# A minibinder against a Paenibacillus lamin tail domain-containing protein

The starting design was an 84-residue minibinder that laid two helices and their neighbouring loops across the strands of the target, a lamin tail domain-containing protein from Paenibacillus. All structures and binding effects here are model predictions, not experimental findings.

Target sequence: MGNIPIDSGDPTDAVEGALYIAGAIVKPGQEDRAAEESVTLLNASDRPIDLAGWSIANKAKRKFLLGQTILPGQYLTIPIAQGTAGAEFFRNKGDIITLLNADGLKVHGVSYTQRQVRSGWTIKF

Starting design: SAANRRLYFRGADFEQLMELIVVLIRRLRRRGIPARPYLIEIRVADTAADYRAWIARMRGLLADDPDGQRTADEFERFVAEPEQ

A model of the two together, with the target as the first chain:
Amino acid sequence: MGNIPIDSGDPTDAVEGALYIAGAIVKPGQEDRAAEESVTLLNASDRPIDLAGWSIANKAKRKFLLGQTILPGQYLTIPIAQGTAGAEFFRNKGDIITLLNADGLKVHGVSYTQRQVRSGWTIKF
Amino acid sequence: SAANRRLYFRGADFEQLMELIVVLIRRLRRRGIPARPYLIEIRVADTAADYRAWIARMRGLLADDPDGQRTADEFERFVAEPEQ
Repeated sequence: MGNIPIDSGDPTDAVEGALYIAGAIVKPGQEDRAAEESVTLLNASDRPIDLAGWSIANKAKRKFLLGQTILPGQYLTIPIAQGTAGAEFFRNKGDIITLLNADGLKVHGVSYTQRQVRSGWTIKF
Repeated sequence: SAANRRLYFRGADFEQLMELIVVLIRRLRRRGIPARPYLIEIRVADTAADYRAWIARMRGLLADDPDGQRTADEFERFVAEPEQ
């Protein structure tokens, strides 16, 4: 029997269950707003969510710390900056993107395939 | 058609779409309408038909809201037939 954490995102959970990965740019383009890898989060709850200590993880389990507050019903696009060289956080061949709360628990997870990847375009989840 | 099975967005277009969604959701909340079911609905939407069904629902819920209707008009342009 699988105790899969995926269903822990049930809306009846704490307010954190209302935060979603709405989109991601996983391969940068030339346009200014698409020049970096990024994720876009949506707060579907009626309360602000402070992302201090939260993180975005990839399939390789590398983490990118978050820190901003998302107001109720607000989206937030967060650049995933990995230093000067623009090191890839998300793989072009496909990856898993996981939103972890401050306790390291999964709030939402999405995946994409190589066919979904376009330079400078957002994948919507 | 198969061409509309999943929509893709340039970064600026996606951000504009998200802003329109946030505006519509805020207007639902001002009317005391629980927003979460509609946020979930748009989250799982993949095709132009899904987006059009969602926006039709928003128009109904915001029937007395002219600014909400104008926001819905802008939203529909993102899912309209592409320019040549």

On the binder's first helix, Phe14 sat among target Ala22, Gly23, Thr40, Thr122 and Lys124, while Met18, Glu19 and Val22 gathered around target Tyr75. From the second helix, Leu39 touched target Leu42 and Ala44, and Arg43 met target Tyr20 and His108. The binder's opening loop ran alongside target Trp121 and Thr122. This was the first working design.

## R29E

R29E, on the first helix, left predicted binding unchanged. Reversing the charge removed a salt bridge to target Asp46, which suggests that pairing contributed little. The swap was not kept.

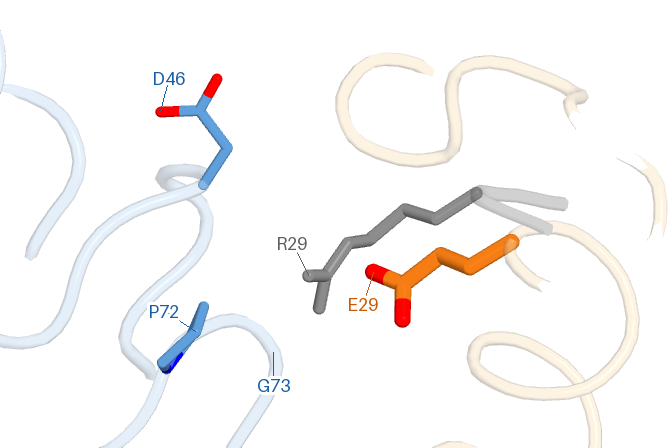
R29E near target Asp46, Pro72 and Gly73, with the old side chain gray, the new one orange and target residues blue. Dashes in these pictures mark polar contacts in a single prediction; the text follows the consensus of the predictions, so the two can differ.

## R6S + F14Q

With R6S + F14Q, the modelled interaction got weaker. Loop residue Arg6 had only grazed the target, and serine made no lasting contact. Glutamine kept just target Thr122 from the site Phe14 had filled, making it the likelier cause, though neither swap was tested alone.

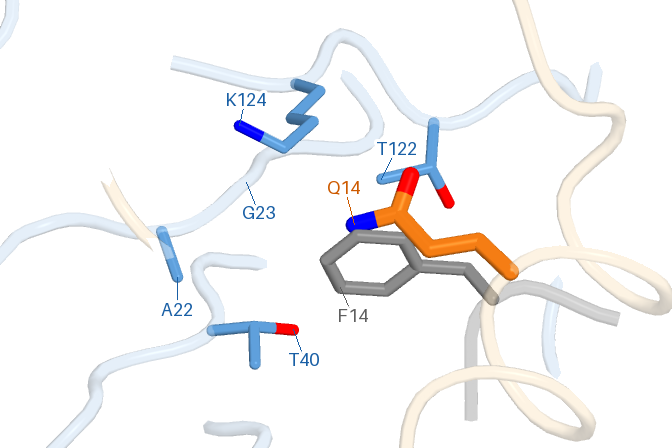
F14Q beside target Ala22, Gly23, Thr40, Thr122 and Lys124.

## R10P + A35L

R10P + A35L came out ahead in the prediction and became the working design. Proline preserved the loop's contact with target Trp121, and Leu35, on the second helix, brushed target Ala44 where alanine had no regular partner. Proline may have stiffened the loop, but the credit cannot be divided.

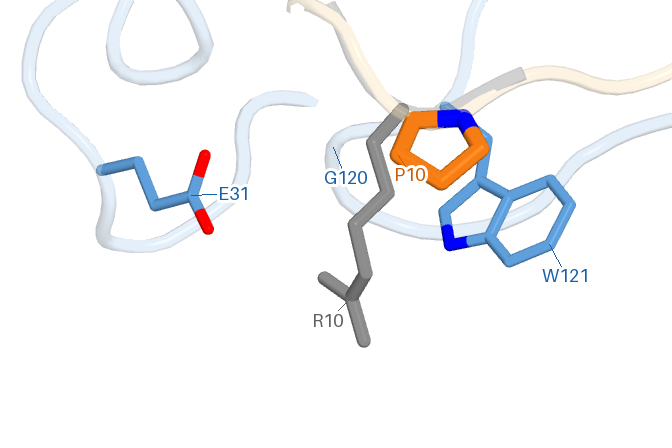
R10P with target Glu31, Gly120 and Trp121.

## F14Y

F14Y sharply reduced predicted binding. Tyrosine hydrogen-bonded to the backbone of target Ala22 but lost contact with target Gly23. The binder moved, and its Leu7 lost a backbone bond to target Lys124. The site apparently could not take an added hydroxyl without disturbing the fit.

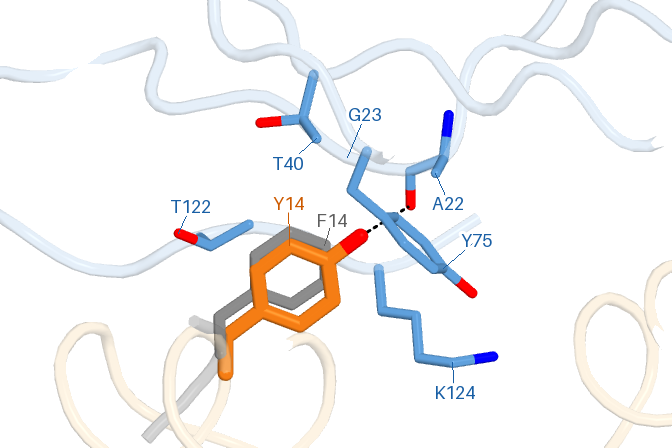
F14Y among target Ala22, Gly23, Thr40, Tyr75, Thr122 and Lys124.

## F14T

F14T also fell far behind in the prediction, and the binder could no longer be placed reliably. Small, polar threonine presumably could not replace the phenyl ring as an anchor.

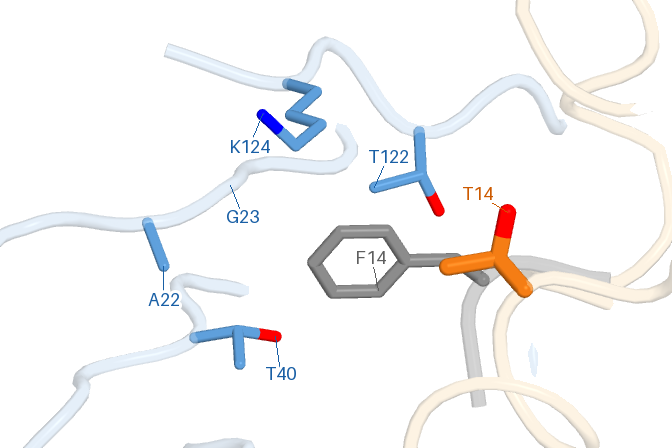
F14T with target Ala22, Gly23, Thr40, Thr122 and Lys124.

## Y8F + L17A

Y8F + L17A was expected to be a weaker binder. Loop residue Tyr8 had hydrogen-bonded to the backbone of target Arg115 and Gln116 and leaned on target Trp121 and Ile123. Phenylalanine held none of these, alanine gave up the first helix's faint Leu17 contact with target Lys124, and the binder shifted. The missing hydroxyl was a plausible but unisolated cause.

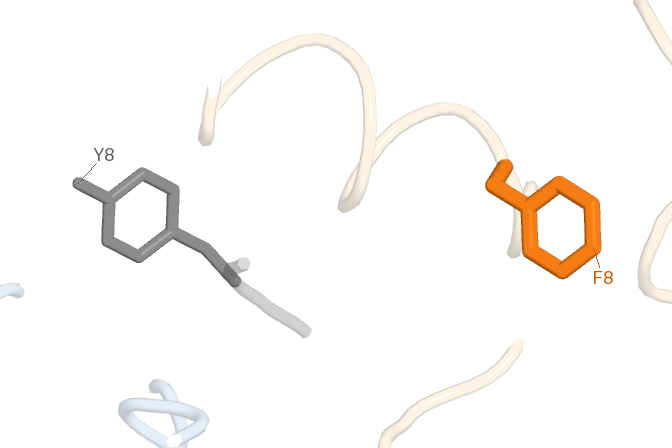
Y8F with the old binder overlaid on the new pose and no target residue near enough to draw.

## V22L + L39M

Predicted binding was reduced by V22L + L39M. Leu22 extended valine's contact with target Gly73 to Gln74 and Tyr75, and Met39 touched target Leu42 as well as Ala44. However, binder Met18 lost target Ala22 and Leu42, so the longer side chains may have unsettled the packing between them.

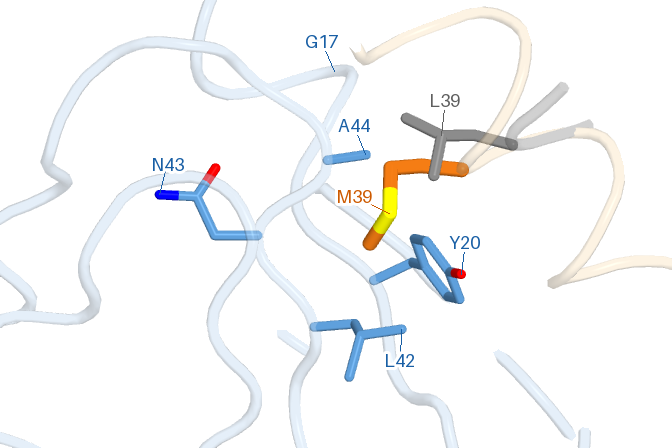
L39M near target Gly17, Tyr20, Leu42, Asn43 and Ala44.

## L7N + A45H

L7N + A45H, both in loops, made no real difference to the prediction and was set aside. Asn7 retained the backbone bond to target Lys124, which needs no particular side chain. His45 only skimmed that lysine, where Ala45 had made a backbone hydrogen bond.

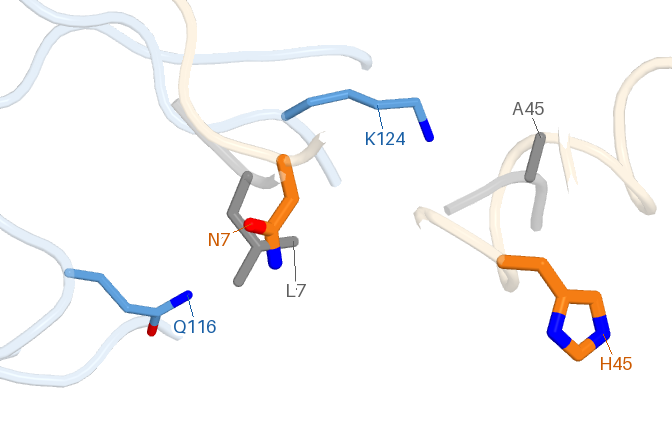
L7N and A45H beside target Gln116 and Lys124.

## F9T

After F9T, predicted binding was unchanged, and the working design stood. Threonine lost the ring's contact with target Lys124 but kept the backbone bond to target Thr122, apparently this loop position's main contribution.

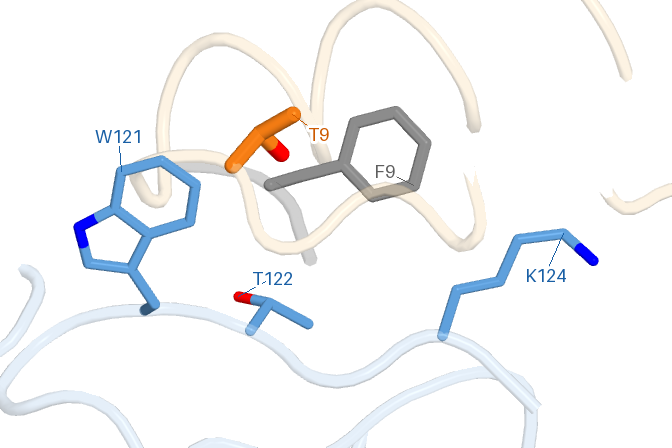
F9T alongside target Trp121, Thr122 and Lys124.

## A45L

A45L made the modelled interaction much stronger and joined the working design. Leucine, just past the second helix, made the same backbone bond to target Lys124 as alanine. Elsewhere, binder Leu39 gained a hydrogen bond to target Tyr20, and binder Tyr8 one to target Gln116. The effect may have been indirect, since the swapped residue's own contacts did not explain it.

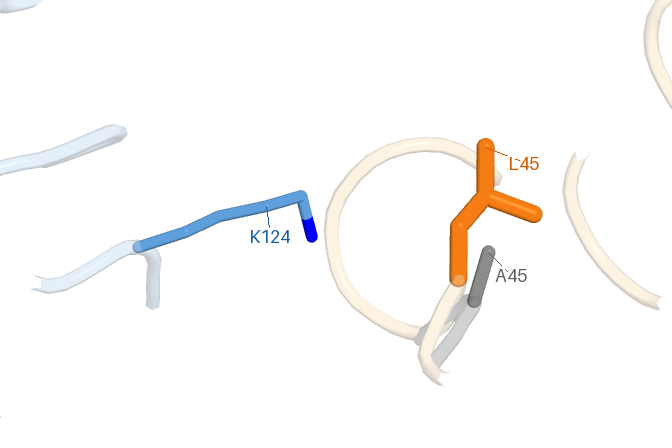
A45L next to target Lys124.

## L39A

L39A came out behind in the prediction. Alanine still touched target Ala44 but lost target Leu42 and the backbone bond to target Tyr20. A methyl group was probably too short to cover this hydrophobic patch.

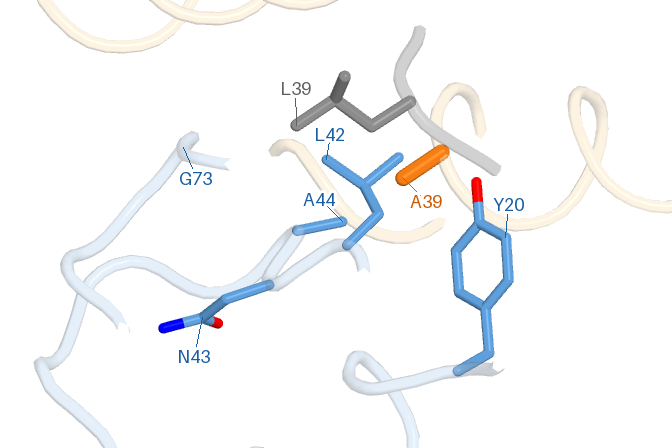
L39A with target Tyr20, Leu42, Asn43, Ala44 and Gly73.

## M18T

With M18T, predicted binding dropped steeply. Methionine had spanned target Leu42 and Tyr75, whereas threonine reached only the tyrosine. Binder Glu19 also lost its hold on that ring, suggesting that the long nonpolar side chain helped seat the first helix.

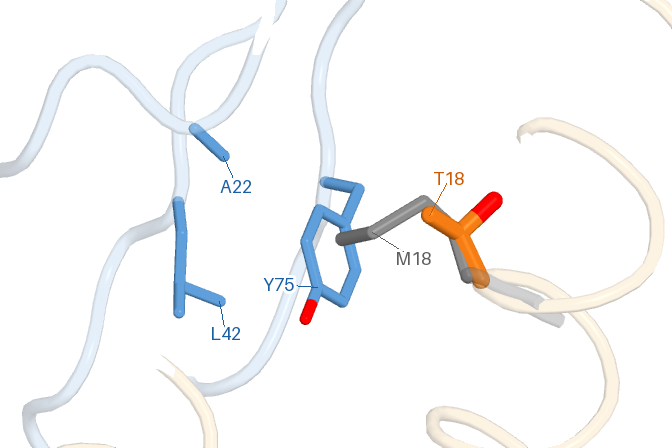
M18T near target Ala22, Leu42 and Tyr75.

## Y8E

Y8E improved predicted binding and was carried forward. Glutamate gave up tyrosine's contacts with target Gln116 and Ile123, stayed against target Trp121 and formed a salt bridge with target Arg118. Like tyrosine, and unlike phenylalanine, it offered a polar tip, which seemed to suit this loop.

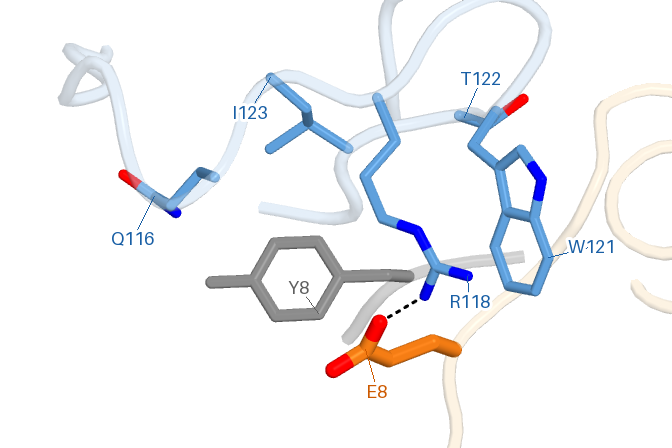
Y8E among target Gln116, Arg118, Trp121, Thr122 and Ile123.

## E15L

E15L, on the first helix, came out level in the prediction and was not adopted. Hydrogen bonds to target Tyr75 and Thr77 gave way to glancing contacts with those residues and target Thr40. The bonds were apparently dispensable, perhaps because water competes for such groups.

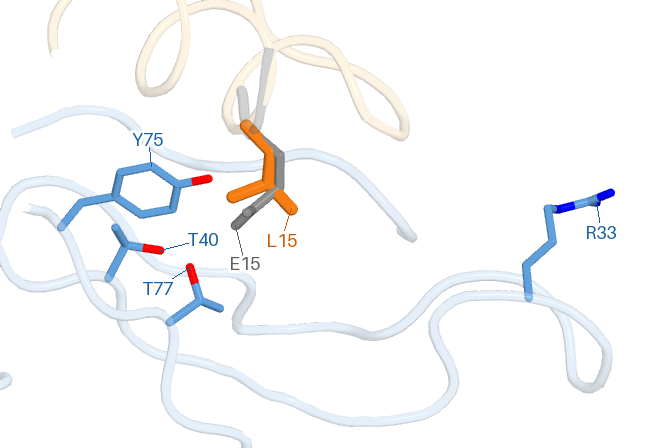
E15L with target Arg33, Thr40, Tyr75 and Thr77.

## E19R

The modelled interaction got weaker with E19R. Glutamate had both rested against target Tyr75 and hydrogen-bonded to it, while arginine scarcely met it. Binder Glu15 also lost its bonds to target Tyr75 and Thr77. The longer, positive side chain seemed to fit poorly here.

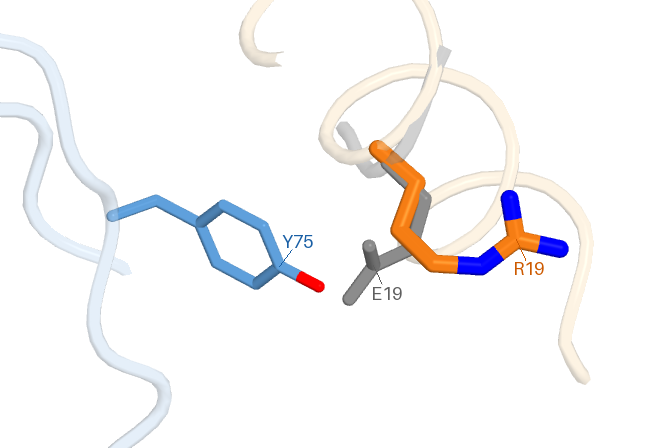
E19R beside target Tyr75.

## R36H + L39F

R36H + L39F, both on the second helix, was expected to be a much weaker binder. Histidine lost arginine's hydrogen bond to the backbone of target Ala14. Phenylalanine kept target Ala44 but lost leucine's contacts with target Tyr20, Leu42 and Gly73. A shorter reach at one position or a rigid ring at the other could have been responsible.

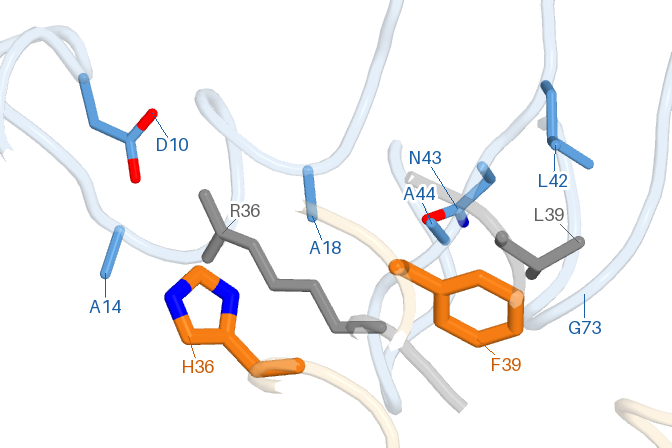
R36H and L39F with target Asp10, Ala14, Ala18, Leu42, Asn43, Ala44 and Gly73.

## L39S

L39S greatly reduced predicted binding. Of leucine's partners, serine retained only target Ala44, and the binder settled differently. Being polar as well as small, it probably suited the hydrophobic patch even less than alanine.

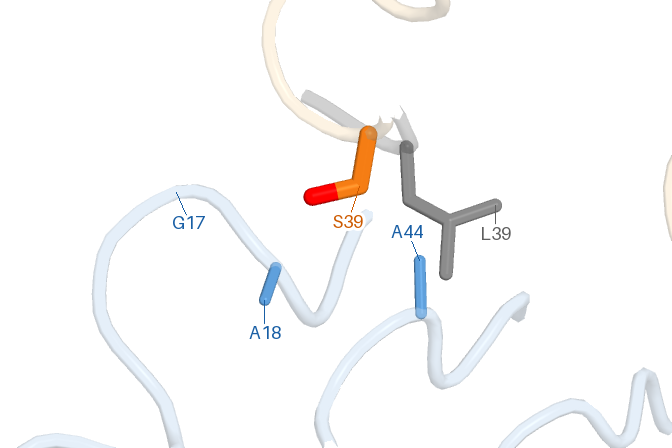
L39S near target Gly17, Ala18 and Ala44, with the old binder overlaid on the new pose.

## E19Q

E19Q left the modelled interaction as it was and was not kept. Glutamine lost the hydrogen bond to target Tyr75 but still lay against it. Set beside the arginine result, this suggested that a close fit mattered more than the bond or the negative charge.

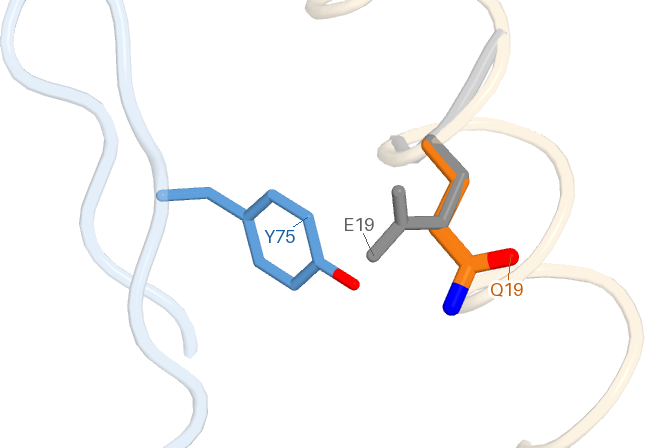
E19Q beside target Tyr75.

## The final design

The best design overall carried Y8E + R10P + A35L + A45L. It came out far ahead of the start in the prediction, with a confidently modelled interface.

Final sequence: SAANRRLEFPGADFEQLMELIVVLIRRLRRRGIPLRPYLIEIRVLDTAADYRAWIARMRGLLADDPDGQRTADEFERFVAEPEQ

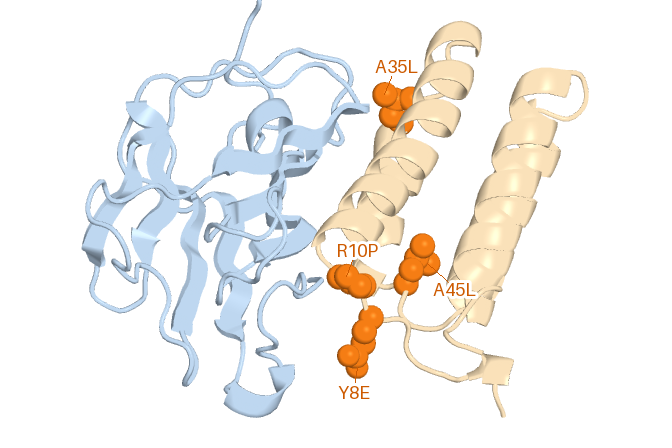
The final complex, with the target pale blue, the binder pale orange and side chains that differ from the start as orange spheres.

## What this target wants from a binder

The predictions favored three nonpolar anchors on the binder: Phe14 in the site around target Ala22, Gly23 and Thr40, Met18 against target Tyr75, and Leu39 over target Leu42 and Ala44. Polar replacements fared badly at all three, even tyrosine at position 14, and alanine fell short at 39. Larger residues at 39 also lost ground, though only in paired swaps.

Around these anchors, the predictions favored glutamate at binder position 8 facing target Arg118, leucine at 45, and Pro10 together with Leu35. Position 19 accepted glutamate or glutamine against target Tyr75, but arginine was disfavored. Binder positions 9, 15 and 29 tolerated the swaps tried, with position 9 keeping its backbone bond to target Thr122. Extra contacts or hydrogen bonds did not pay in the predictions when they came at the expense of an anchor's fit.